Side-chain swaps in an antibody Fv designed against a PTS EIIA component

The target is the PTS system N,N'-diacetylchitobiose-specific EIIA component from Escherichia coli.

Target sequence: MMDLDNIPDTQTEAEELEEVVMGLIINSGQARSLAYAALKQAKQGDFAAAKAMMDQSRMALNEAHLVQTKLIEGDAGEGKMKVSLVLVHAQDHLMTSMLARELITELIELHEKLKA

Starting Fv, numbered sequentially along each of its heavy and light chains: VH: EVQLVQSGAEVKKPGESLKISCKGSGYNFTSFYIGWVRQMPGKGLEWMGIISPRLDLKRYSPSFQGQVTISADKSITTAYLQWSSLKASDTAMYYCARVKLSQREGGSYWGQGTLVTVSS VL: DIVMTQTPLSSPVTLGQPASISCRSSQSVALDGVYDFLSWLQQRPGQPPRLLIYKASDRASGVPDRFSGSGAGTDFTLKISRVEAEDVGVYYCMQSVFYPFTFGGGTKVEIK

The two are predicted to dock like this:
Amino acid sequence: MMDLDNIPDTQTEAEELEEVVMGLIINSGQARSLAYAALKQAKQGDFAAAKAMMDQSRMALNEAHLVQTKLIEGDAGEGKMKVSLVLVHAQDHLMTSMLARELITELIELHEKLKA
Amino acid sequence: EVQLVQSGAEVKKPGESLKISCKGSGYNFTSFYIGWVRQMPGKGLEWMGIISPRLDLKRYSPSFQGQVTISADKSITTAYLQWSSLKASDTAMYYCARVKLSQREGGSYWGQGTLVTVSS
Amino acid sequence: DIVMTQTPLSSPVTLGQPASISCRSSQSVALDGVYDFLSWLQQRPGQPPRLLIYKASDRASGVPDRFSGSGAGTDFTLKISRVEAEDVGVYYCMQSVFYPFTFGGGTKVEIK
């Protein structure tokens, strides 16, 4: 039974969505930043450090995906989540971080082959 | 009135378990993150981790990963910090803080702190 | 981890005189160059921390206007225009842009 003294309002739902979106942006940005740091290590010839940083980057991206999955689960019924500029911005962070990781993985492999 | 009320001081022996609490009131518990901060005697602040009660998602500082468990119970608006096996080096003051990332707040409301003393 | 370096470590100040505290981060704490995830906290003796400034320059509710924050990117400053007896304590900067979130080492403000 819902606690009548603690019934959330519609403004509260919008605030909760904004917090989730910020979490997505932070995790995605961290994944991207770690990938660029890994590439820097690879350019310096430290491929062990590069691989360790790319693993950390993947874990941060997985956290961002988990946030997205939780959003999708919350919208599983008839109500579709409203598209907002903040949500679009967060999706851009996720997609660009995924692309950056894919490209940097190839660049690290290229640098490794050039040093071999 | 927004309040974070933490459980009382604890005196423990090494190897014992402990779960301390942080109860939020006067606001919608699931609209904010709860962060945990350690302050060792005479030292500065150390971020331990953060939890989203809405999503039941948590993130730990690497220094605390595997050393503590952060959890929350939305039904009683309470966050927890838990050790399975305390060490003497866990002697510290522990704070919870309400965090709203969308406002770039580092912790707008803080609990009063829970002193944990671990001694042989 | 982003390292937050505060200077000075201790700032003894005559009542009514200004104090200035510096915080430097090892990386930018601005996401997309738009938002600085930089906060200043005050910890009075025997009390929990208290939020003073967020977004580098916005005062939290109930914070006197003698406290001001400035800076962007990696260099931040907290100023107290006229130090009062109640301002004694330790001040921390904190970043909340990348996990783990990190604090500066603290600056003790004292009345001399």
């Amino acid at each position: 039974m819902m606690d009548l003294d603690n019934i959330p309002d519609t403004q509260t739902e919008a605030e909760e969505l904004e917090e989730v979106v910020m979490g997505l942006i932070i995790n995605s940005g961290q994944a991207r930043s770690l990938a660029y740091a890994a590439l820097k290590q690879a350019k310096q010839g430290d491929f062990a450090a590069a691989k360790a940083m790319m693993d950390q980057s993947r874990m941060a991206l997985n956290e961002a995906h988990l946030v997205q999955t939780k959003l999708i689960e919350g919208d599983a019924g008839e109500g579709k989540m409203k598209v907002s500029l903040v949500l679009v911005h967060a999706q851009d962070h996720l997609m660009t971080s995924m692309l950056a990781r894919e490209l940097i993985t190839e660049l690290i492999e290229l640098h490794e082959k050039l040093k071999a | 009135e927004v309040q974070l009320v933490q459980s009382g001081a604890e005196v423990k022996k090494p190897g014992e378990s402990l779960k301390i609490s942080c109860k939020g009131s006067g606001y919608n518990f699931t609209s904010f993150y709860i962060g945990w901060v350690r302050q060792m005697p005479g030292k500065g602040l150390e971020w331990m981790g953060i939890i989203s009660p809405r999503l039941d998602l948590k993130r730990y500082s690497p220094s605390f990963q595997g050393q503590v468990t952060i959890s929350a119970d939305k039904s009683i608006t309470t966050a927890y910090l838990q050790w399975s096996s305390l060490k003497a080096s866990d002697t510290a003051m522990y704070y919870c803080a309400r965090v709203k990332l969308s406002q770039r707040e580092g912790g707008s409301y803080w609990g009063q702190g829970t002193l944990v003393t671990v001694s042989s | 981890d982003i390292v937050m370096t505060q200077t000075p470590l201790s700032s003894p100040v005559t009542l009514g005189q200004p104090a200035s505290i510096s915080c430097r981060s090892s990386q930018s704490v601005a996401l997309d160059g738009v938002y600085d995830f930089l906060s200043w906290l005050q910890q009075r003796p025997g009390q929990p921390p208290r939020l003073l400034i967020y977004k580098a320059s916005d005062r939290a509710s109930g914070v006197p206007d003698r406290f001001s924050g400035s800076g962007a990117g990696t260099d931040f400053t907290l100023k107290i225009s006229r130090v009062e007896a109640e301002d004694v304590g330790v001040y921390y900067c904190m970043q909340s842009v990348f996990y783990p979130f990190t604090f500066g080492g603290g600056t003790k403000v004292e009345i001399k």

All structures and effects on binding described here are computed predictions, and none has been measured.

Variant 1. With aspartate in place of heavy Lys100 and histidine in place of light Tyr99, predicted affinity decreases sharply relative to the starting design. The lysine forms a salt bridge with target Glu19, while the tyrosine rests against target Ile26 and hydrogen-bonds through its backbone to target Gln30. The variant cannot be placed reliably on the target. Repulsion between aspartate and Glu19 is plausible, but the swaps are not tested separately.

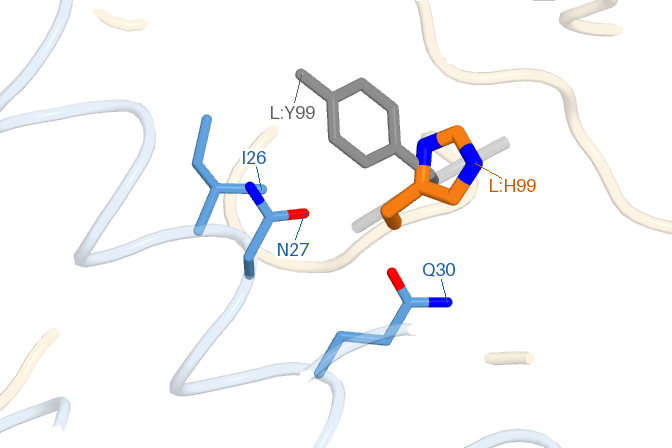
Histidine in place of light Tyr99 near target Ile26, Asn27 and Gln30, with the old side chain gray, the new one orange and target residues blue. These views use one predicted model apiece and draw its polar contacts as dashes; the text goes by what most predictions agree on, which may be fewer bonds.

Variant 2. Asparagine in place of heavy Ser31, with glutamine in place of light Asp32, is predicted to diminish binding. The serine only grazes target Thr12, Glu16 and Glu19, whereas the aspartate hydrogen-bonds to target His89 and His93. A neutral amide may partner those histidines less well, although the new contacts are uncertain.

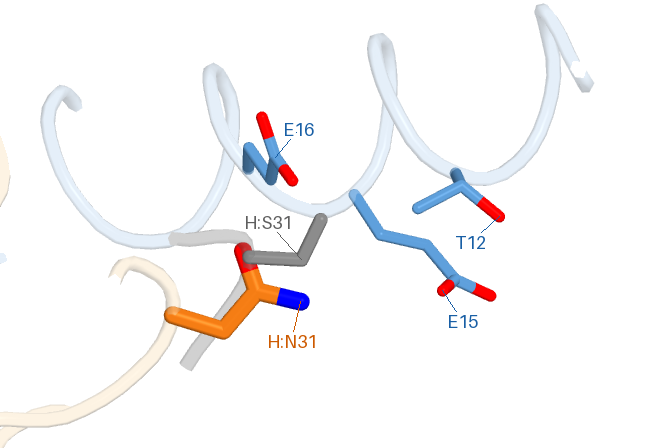
Asparagine in place of heavy Ser31, with target Thr12, Glu15 and Glu16.

Variant 3. Tyrosine takes the place of heavy Ser102 and asparagine that of light Phe98, and predicted affinity decreases. The serine touches target Glu18 and hydrogen-bonds to Glu19 through both backbone and side chain. The phenylalanine covers target Gly29, Gln30 and Ser33. No dependable structure emerges, so crowding by tyrosine and loss of the flat ring against the helix remain inferences.

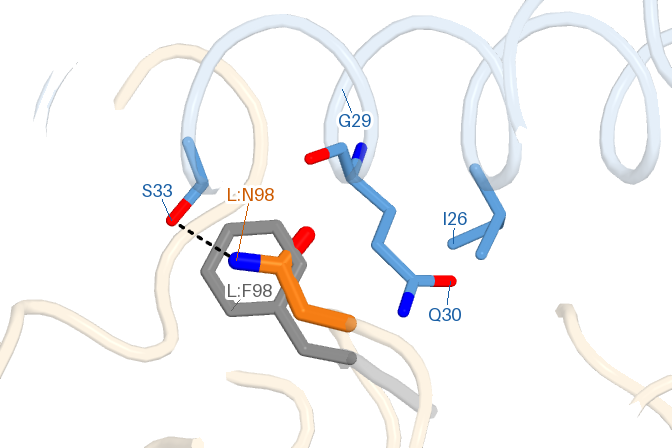
Asparagine in place of light Phe98, with target Ile26, Gly29, Gln30 and Ser33.

Variant 4. Pairing asparagine in place of heavy Leu101 with tyrosine in place of heavy Ser102 is predicted to diminish binding. Both original residues make backbone hydrogen bonds to target Glu19, and the leucine also leans on target Ile26. The new arrangement is unresolved, but a polar amide probably suits that isoleucine less well than leucine does.

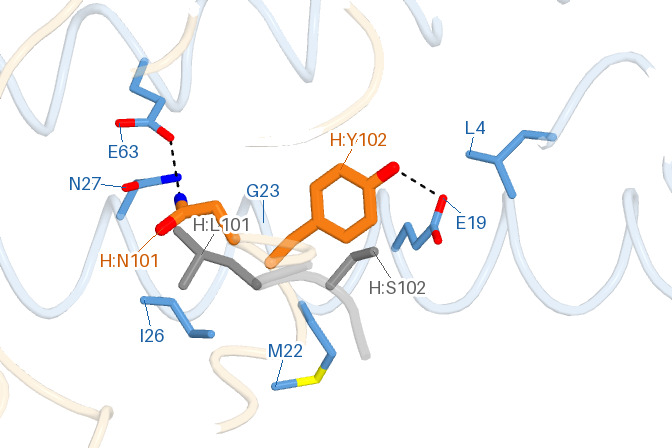
Asparagine and tyrosine in place of heavy Leu101 and Ser102 near target Glu19, Met22 and Ile26, with the old binder superimposed on the new pose.

Variant 5. Lysine in place of heavy Tyr33 and tyrosine in place of heavy Arg59 leave predicted affinity essentially unchanged. Originally, heavy Tyr33 contacts target Glu19, and the arginine reaches target Asn27 and Glu63. The binder now shifts, with the lysine forming a salt bridge to Glu63 and the new tyrosine hydrogen-bonding to target Gln56. Heavy Asn28 and Arg54 lose their bonds to target Glu16, so gains and losses appear to cancel. Neither swap is kept.

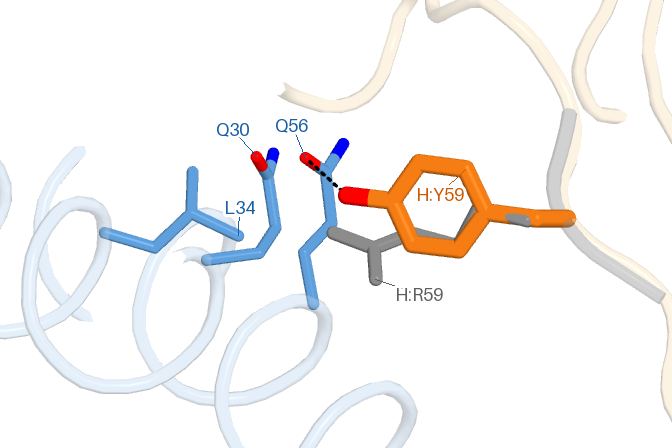
Tyrosine in place of heavy Arg59 near target Gln30, Leu34 and Gln56, with the old binder superimposed on the new pose.

Variant 6. With leucine in place of heavy Gln103 and glycine in place of light Val34, predicted affinity stays about level. Neither position holds a lasting contact with the target, before or after. Elsewhere, heavy Arg59 gains a salt bridge to target Glu63 while heavy Arg54 loses its bridge to target Glu16. The starting Fv remains the best design so far.

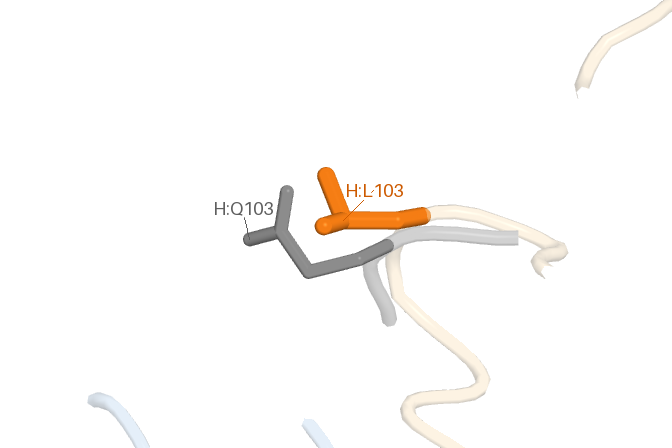
Leucine in place of heavy Gln103, with no target residue near enough to show.

Variant 7. Tryptophan in place of heavy Arg54, together with aspartate in place of heavy Leu55, is predicted to diminish binding. The arginine pairs with target Glu16, and the leucine sits against target Val20 and Lys70. Although the variant's position is uncertain, removing a complementary charge or putting a carboxylate beside a valine could each be costly.

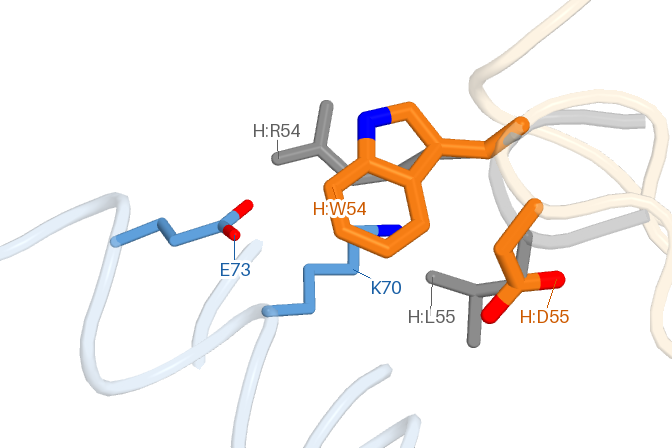
Tryptophan and aspartate in place of heavy Arg54 and Leu55 near target Lys70 and Glu73, with the old binder superimposed on the new pose.

Variant 8. When phenylalanine stands in place of heavy Leu55 and aspartate in place of heavy Ser108, predicted affinity decreases. The leucine contacts target Val20 and Lys70, while the serine has no stable partner on the target. Phenylalanine preserves hydrophobic character, and without a trustworthy structure the contacts do not explain the loss.

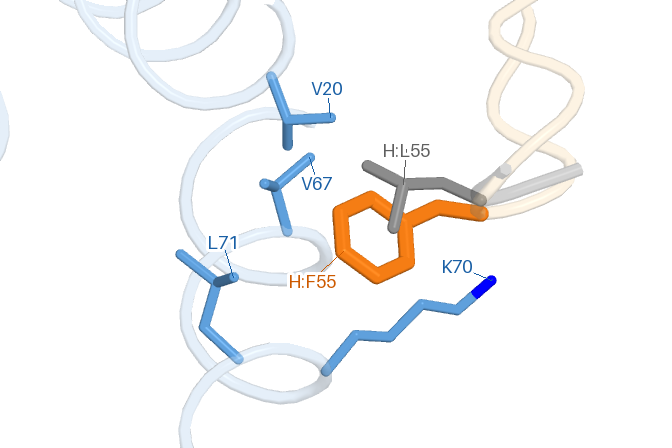
Phenylalanine in place of heavy Leu55, with target Val20, Val67, Lys70 and Leu71.

Variant 9. Methionine in place of both heavy Asn28 and light Tyr99 is predicted to diminish binding. The asparagine touches target Thr12 and hydrogen-bonds to target Glu16, and the tyrosine lies on target Ile26. Where the methionines settle is unclear, but a thioether cannot donate a hydrogen bond to glutamate, which may contribute.

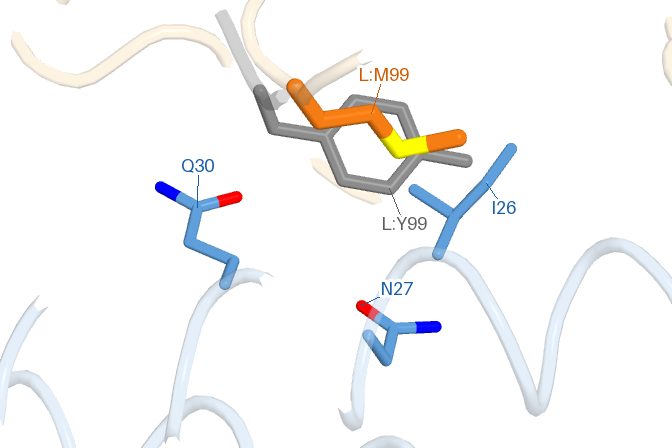
Methionine in place of light Tyr99, with target Ile26, Asn27 and Gln30.

Variant 10. With arginine in place of heavy Lys100 and leucine in place of light Tyr99, predicted affinity decreases. Arginine retains the charge that pairs with target Glu19, and leucine could in principle still meet target Ile26. The complex is nevertheless poorly defined, suggesting that side-chain shape matters at one or both positions.

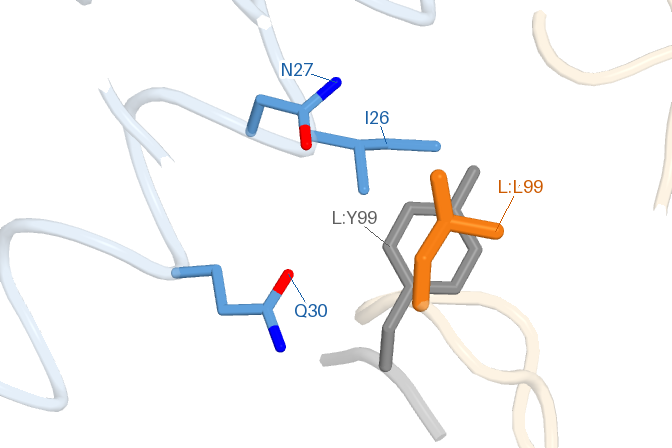
Leucine in place of light Tyr99, with target Ile26, Asn27 and Gln30.

Variant 11. Serine in place of heavy Asn28 and lysine in place of heavy Thr30 are together predicted to diminish binding. Both original residues hydrogen-bond to target Glu16. Serine may be too short, or lysine too long and flexible, to preserve that geometry, though no reliable structure confirms this.

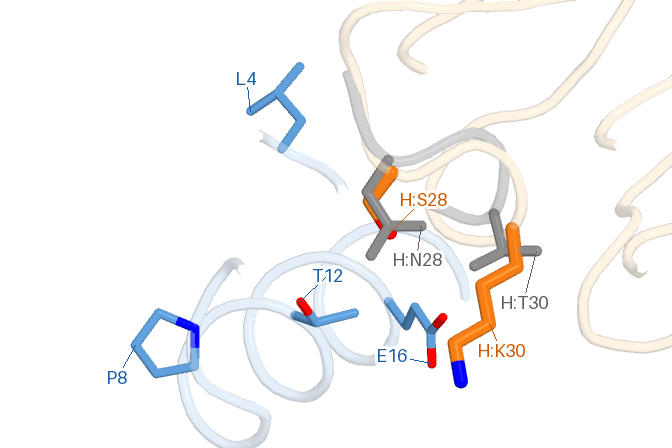
Serine and lysine in place of heavy Asn28 and Thr30, with target Leu4, Pro8, Thr12 and Glu16.

Variant 12. Histidine goes in place of heavy Ser31 and asparagine in place of heavy Ser102, and predicted affinity decreases. The first serine hardly reaches the target, while the second hydrogen-bonds to target Glu19. Larger residues may fit poorly beside this helix, but their contacts cannot be assigned. The starting Fv is still the best design so far.

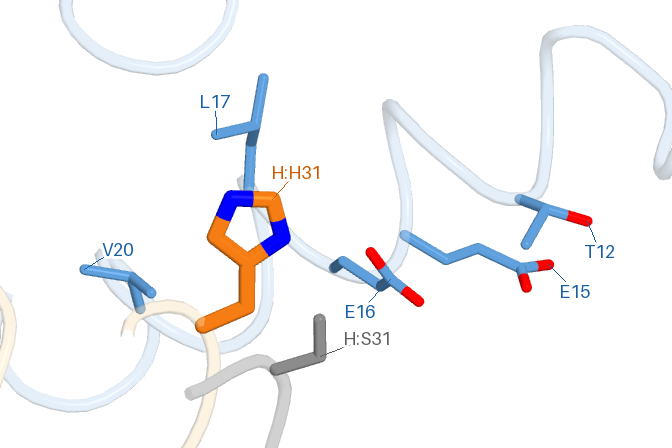
Histidine in place of heavy Ser31, near target Thr12, Glu15, Glu16 and Val20.

Variant 13. Alanine in place of heavy Ser31, with histidine in place of light Tyr99, is predicted to boost binding. Like serine, the alanine only brushes target Glu16 and Glu19. The histidine keeps the backbone hydrogen bond to target Gln30 but gives up the packing against Ile26, and heavy Leu101 gains contact with target Met22. That added hydrophobic contact may help, though neither swap can be credited alone. Because the same histidine appears in variant 1, the loss there more likely reflects aspartate at heavy position 100. Both swaps are carried forward.

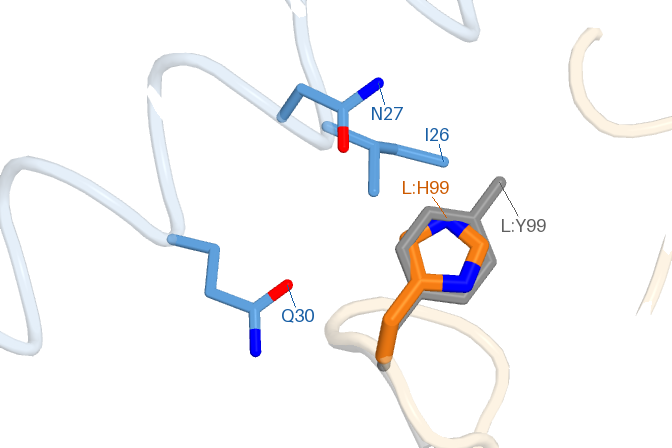
Histidine in place of light Tyr99, with target Ile26, Asn27 and Gln30.

Variant 14. With isoleucine in place of light Val97 and glutamine in place of light His99, predicted affinity decreases relative to the best design so far. The valine skims target Ile26, and the histidine's backbone bonds to target Gln30. The new contacts are uncertain. Glutamine could supply the same backbone bond, so an altered loop shape is one possible cause.

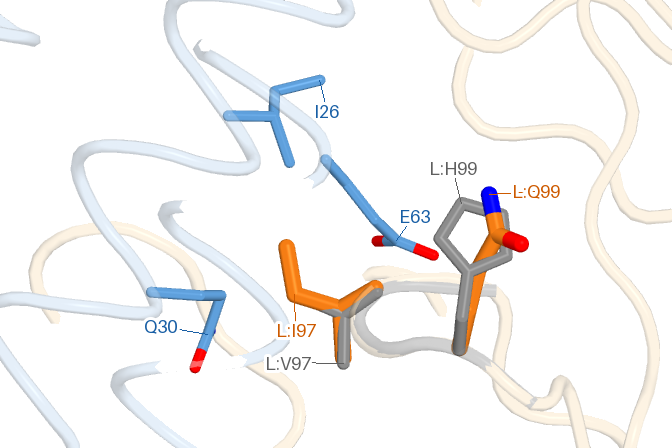
Isoleucine and glutamine in place of light Val97 and His99 near target Ile26, Gln30 and Glu63, with the old binder superimposed on the new pose.

Variant 15. Histidine takes the place of heavy Phe32 and glycine that of light Tyr35, and predicted affinity increases. Neither original ring engages the target consistently, nor does the glycine, but the histidine just reaches target Glu15. The binder shifts, bringing heavy Ser102 against target Met22 and light Leu31 against target Ile26 and Gly29. Some contacts lapse, including heavy Tyr33's packing against target Glu19 and heavy Arg59's hydrogen bond to target Asn27. The benefit may therefore come indirectly, from reseating the loops. This becomes the best design so far.

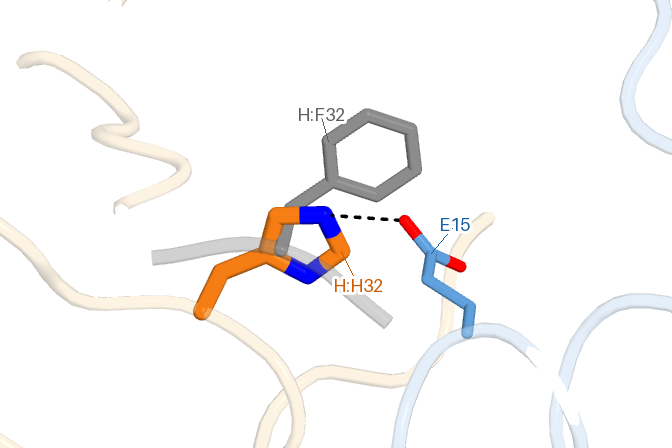
Histidine in place of heavy Phe32, with target Glu15.

Variant 16. Phenylalanine in place of heavy Leu55 and aspartate in place of heavy Ser108 are predicted to boost binding slightly. At this stage the leucine contacts target Val67 and Lys70, and the larger ring extends to Val20 and Leu71 as well. Heavy position 108 still lacks a regular contact. With another shift, heavy Ala31 meets target Glu15 and heavy His32 meets target Glu19, while heavy Ser102 leaves target Met22. The same swaps fare worse in variant 8, so their value appears to depend on the intervening changes. Both are kept.

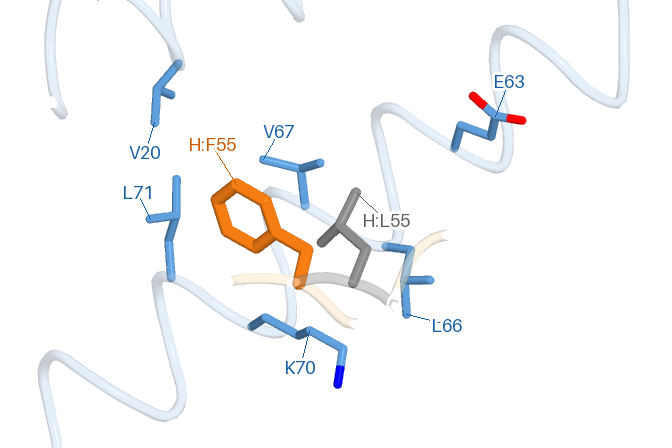
Phenylalanine in place of heavy Leu55, near target Val20, Val67, Lys70 and Leu71.

Variant 17. With tryptophan in place of light Phe37 and tyrosine in place of light His99, predicted affinity decreases steeply. The tryptophan adds target Met22 to the phenylalanine's contact with Ile26. The histidine by now has no persistent contact, whereas tyrosine reaches target Ile26 and Gln30. However, the binder moves, and heavy Ala31 and His32 lose their hold on target Glu15, including the histidine's hydrogen bond. Extra light-chain bulk may thus come at the heavy chain's expense.

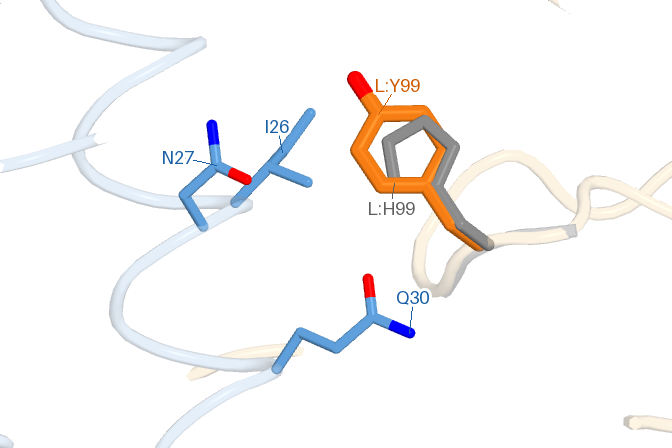
Tyrosine in place of light His99 near target Ile26, Asn27 and Gln30, with the old binder superimposed on the new pose.

Variant 18. Lysine in place of heavy Arg54, with arginine in place of heavy Lys100, is predicted to diminish binding slightly. Heavy position 54 keeps its salt bridge to target Glu16, and heavy position 100 only grazes target Glu19 with either residue. New contacts form at the target's amino terminus, but heavy Phe55 loses target Leu71 and heavy Ser102 loses target Glu18. Conserving the charges may limit the cost.

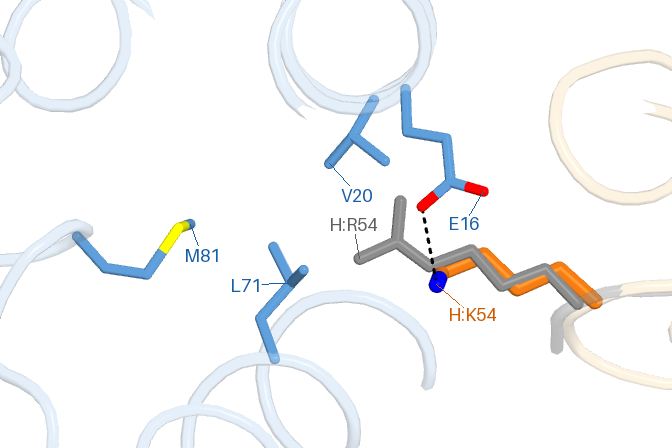
Lysine in place of heavy Arg54, with target Glu16, Val20, Leu71 and Met81.

Variant 19. Tyrosine in place of both heavy Phe55 and light Val97 is predicted to diminish binding greatly. The heavy-chain tyrosine retains target Val20 and Lys70, adding a backbone hydrogen bond to the latter, but loses Val67 and Leu71. Its hydroxyl may be unwelcome in that hydrophobic patch. The light-chain tyrosine keeps the backbone bond to target Gln30 and adds contacts with Ile26 and Ser33. Meanwhile, heavy Asn28 and His32 lose their hydrogen bonds to target Glu16 and Glu15, respectively, which may outweigh the local gains.

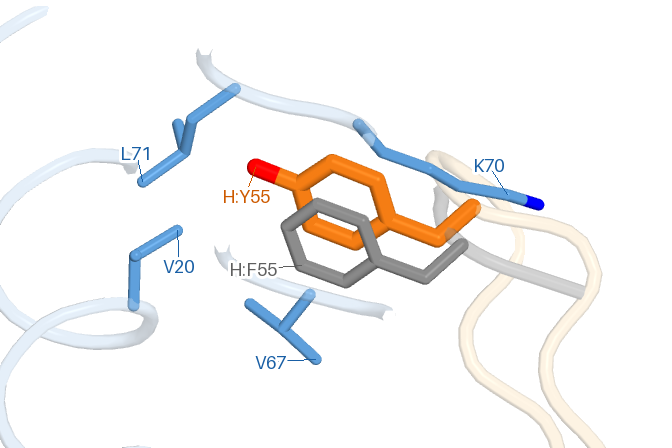
Tyrosine in place of heavy Phe55, with target Val20, Val67, Lys70 and Leu71.

The best design overall is variant 16, whose predicted affinity is far above that of the starting Fv and whose interface is modelled with moderate confidence. It carries heavy Ala31, His32, Phe55 and Asp108, and light Gly35 and His99.

Final Fv: VH: EVQLVQSGAEVKKPGESLKISCKGSGYNFTAHYIGWVRQMPGKGLEWMGIISPRFDLKRYSPSFQGQVTISADKSITTAYLQWSSLKASDTAMYYCARVKLSQREGGDYWGQGTLVTVSS VL: DIVMTQTPLSSPVTLGQPASISCRSSQSVALDGVGDFLSWLQQRPGQPPRLLIYKASDRASGVPDRFSGSGAGTDFTLKISRVEAEDVGVYYCMQSVFHPFTFGGGTKVEIK

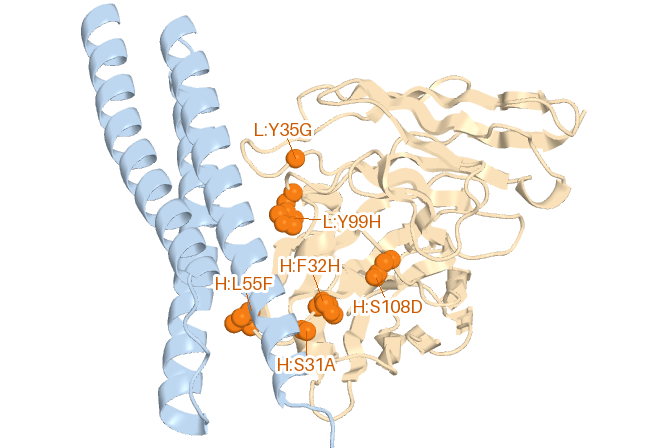
The whole final complex, with the target pale blue, the binder pale orange and side chains that differ from the start as orange spheres.

The predictions favor a binder that meets the target's acidic stretch, Glu15 to Glu19, with hydrogen-bond donors and positive charge. Heavy Asn28, Thr30 and Arg54 engage target Glu16, heavy His32 engages target Glu15, and the backbone of heavy Leu101 joins the small heavy Ser102 in holding target Glu19. A small residue is favored at heavy position 31 and lysine at heavy position 100, while heavy Arg59 pairs with target Glu63.

Elsewhere the predictions favor hydrophobic side chains. Once the neighboring loops are reseated, heavy Phe55 spans target Val20, Val67, Lys70 and Leu71, with heavy Leu57 on target Leu66. Light Leu31 and Phe37 cover target Ile26, and light Phe98 lies along target Gln30, Ser33 and Leu34. Light Val97 contributes a backbone hydrogen bond to Gln30.

The predictions disfavor variants with aspartate at heavy position 55 or 100, tyrosine at heavy position 55, larger residues at heavy position 102, or added bulk at light positions 37, 97 and 99, where new contacts coincide with losing target Glu15. Because every swap is tested alongside another, these preferences for individual positions remain inferences.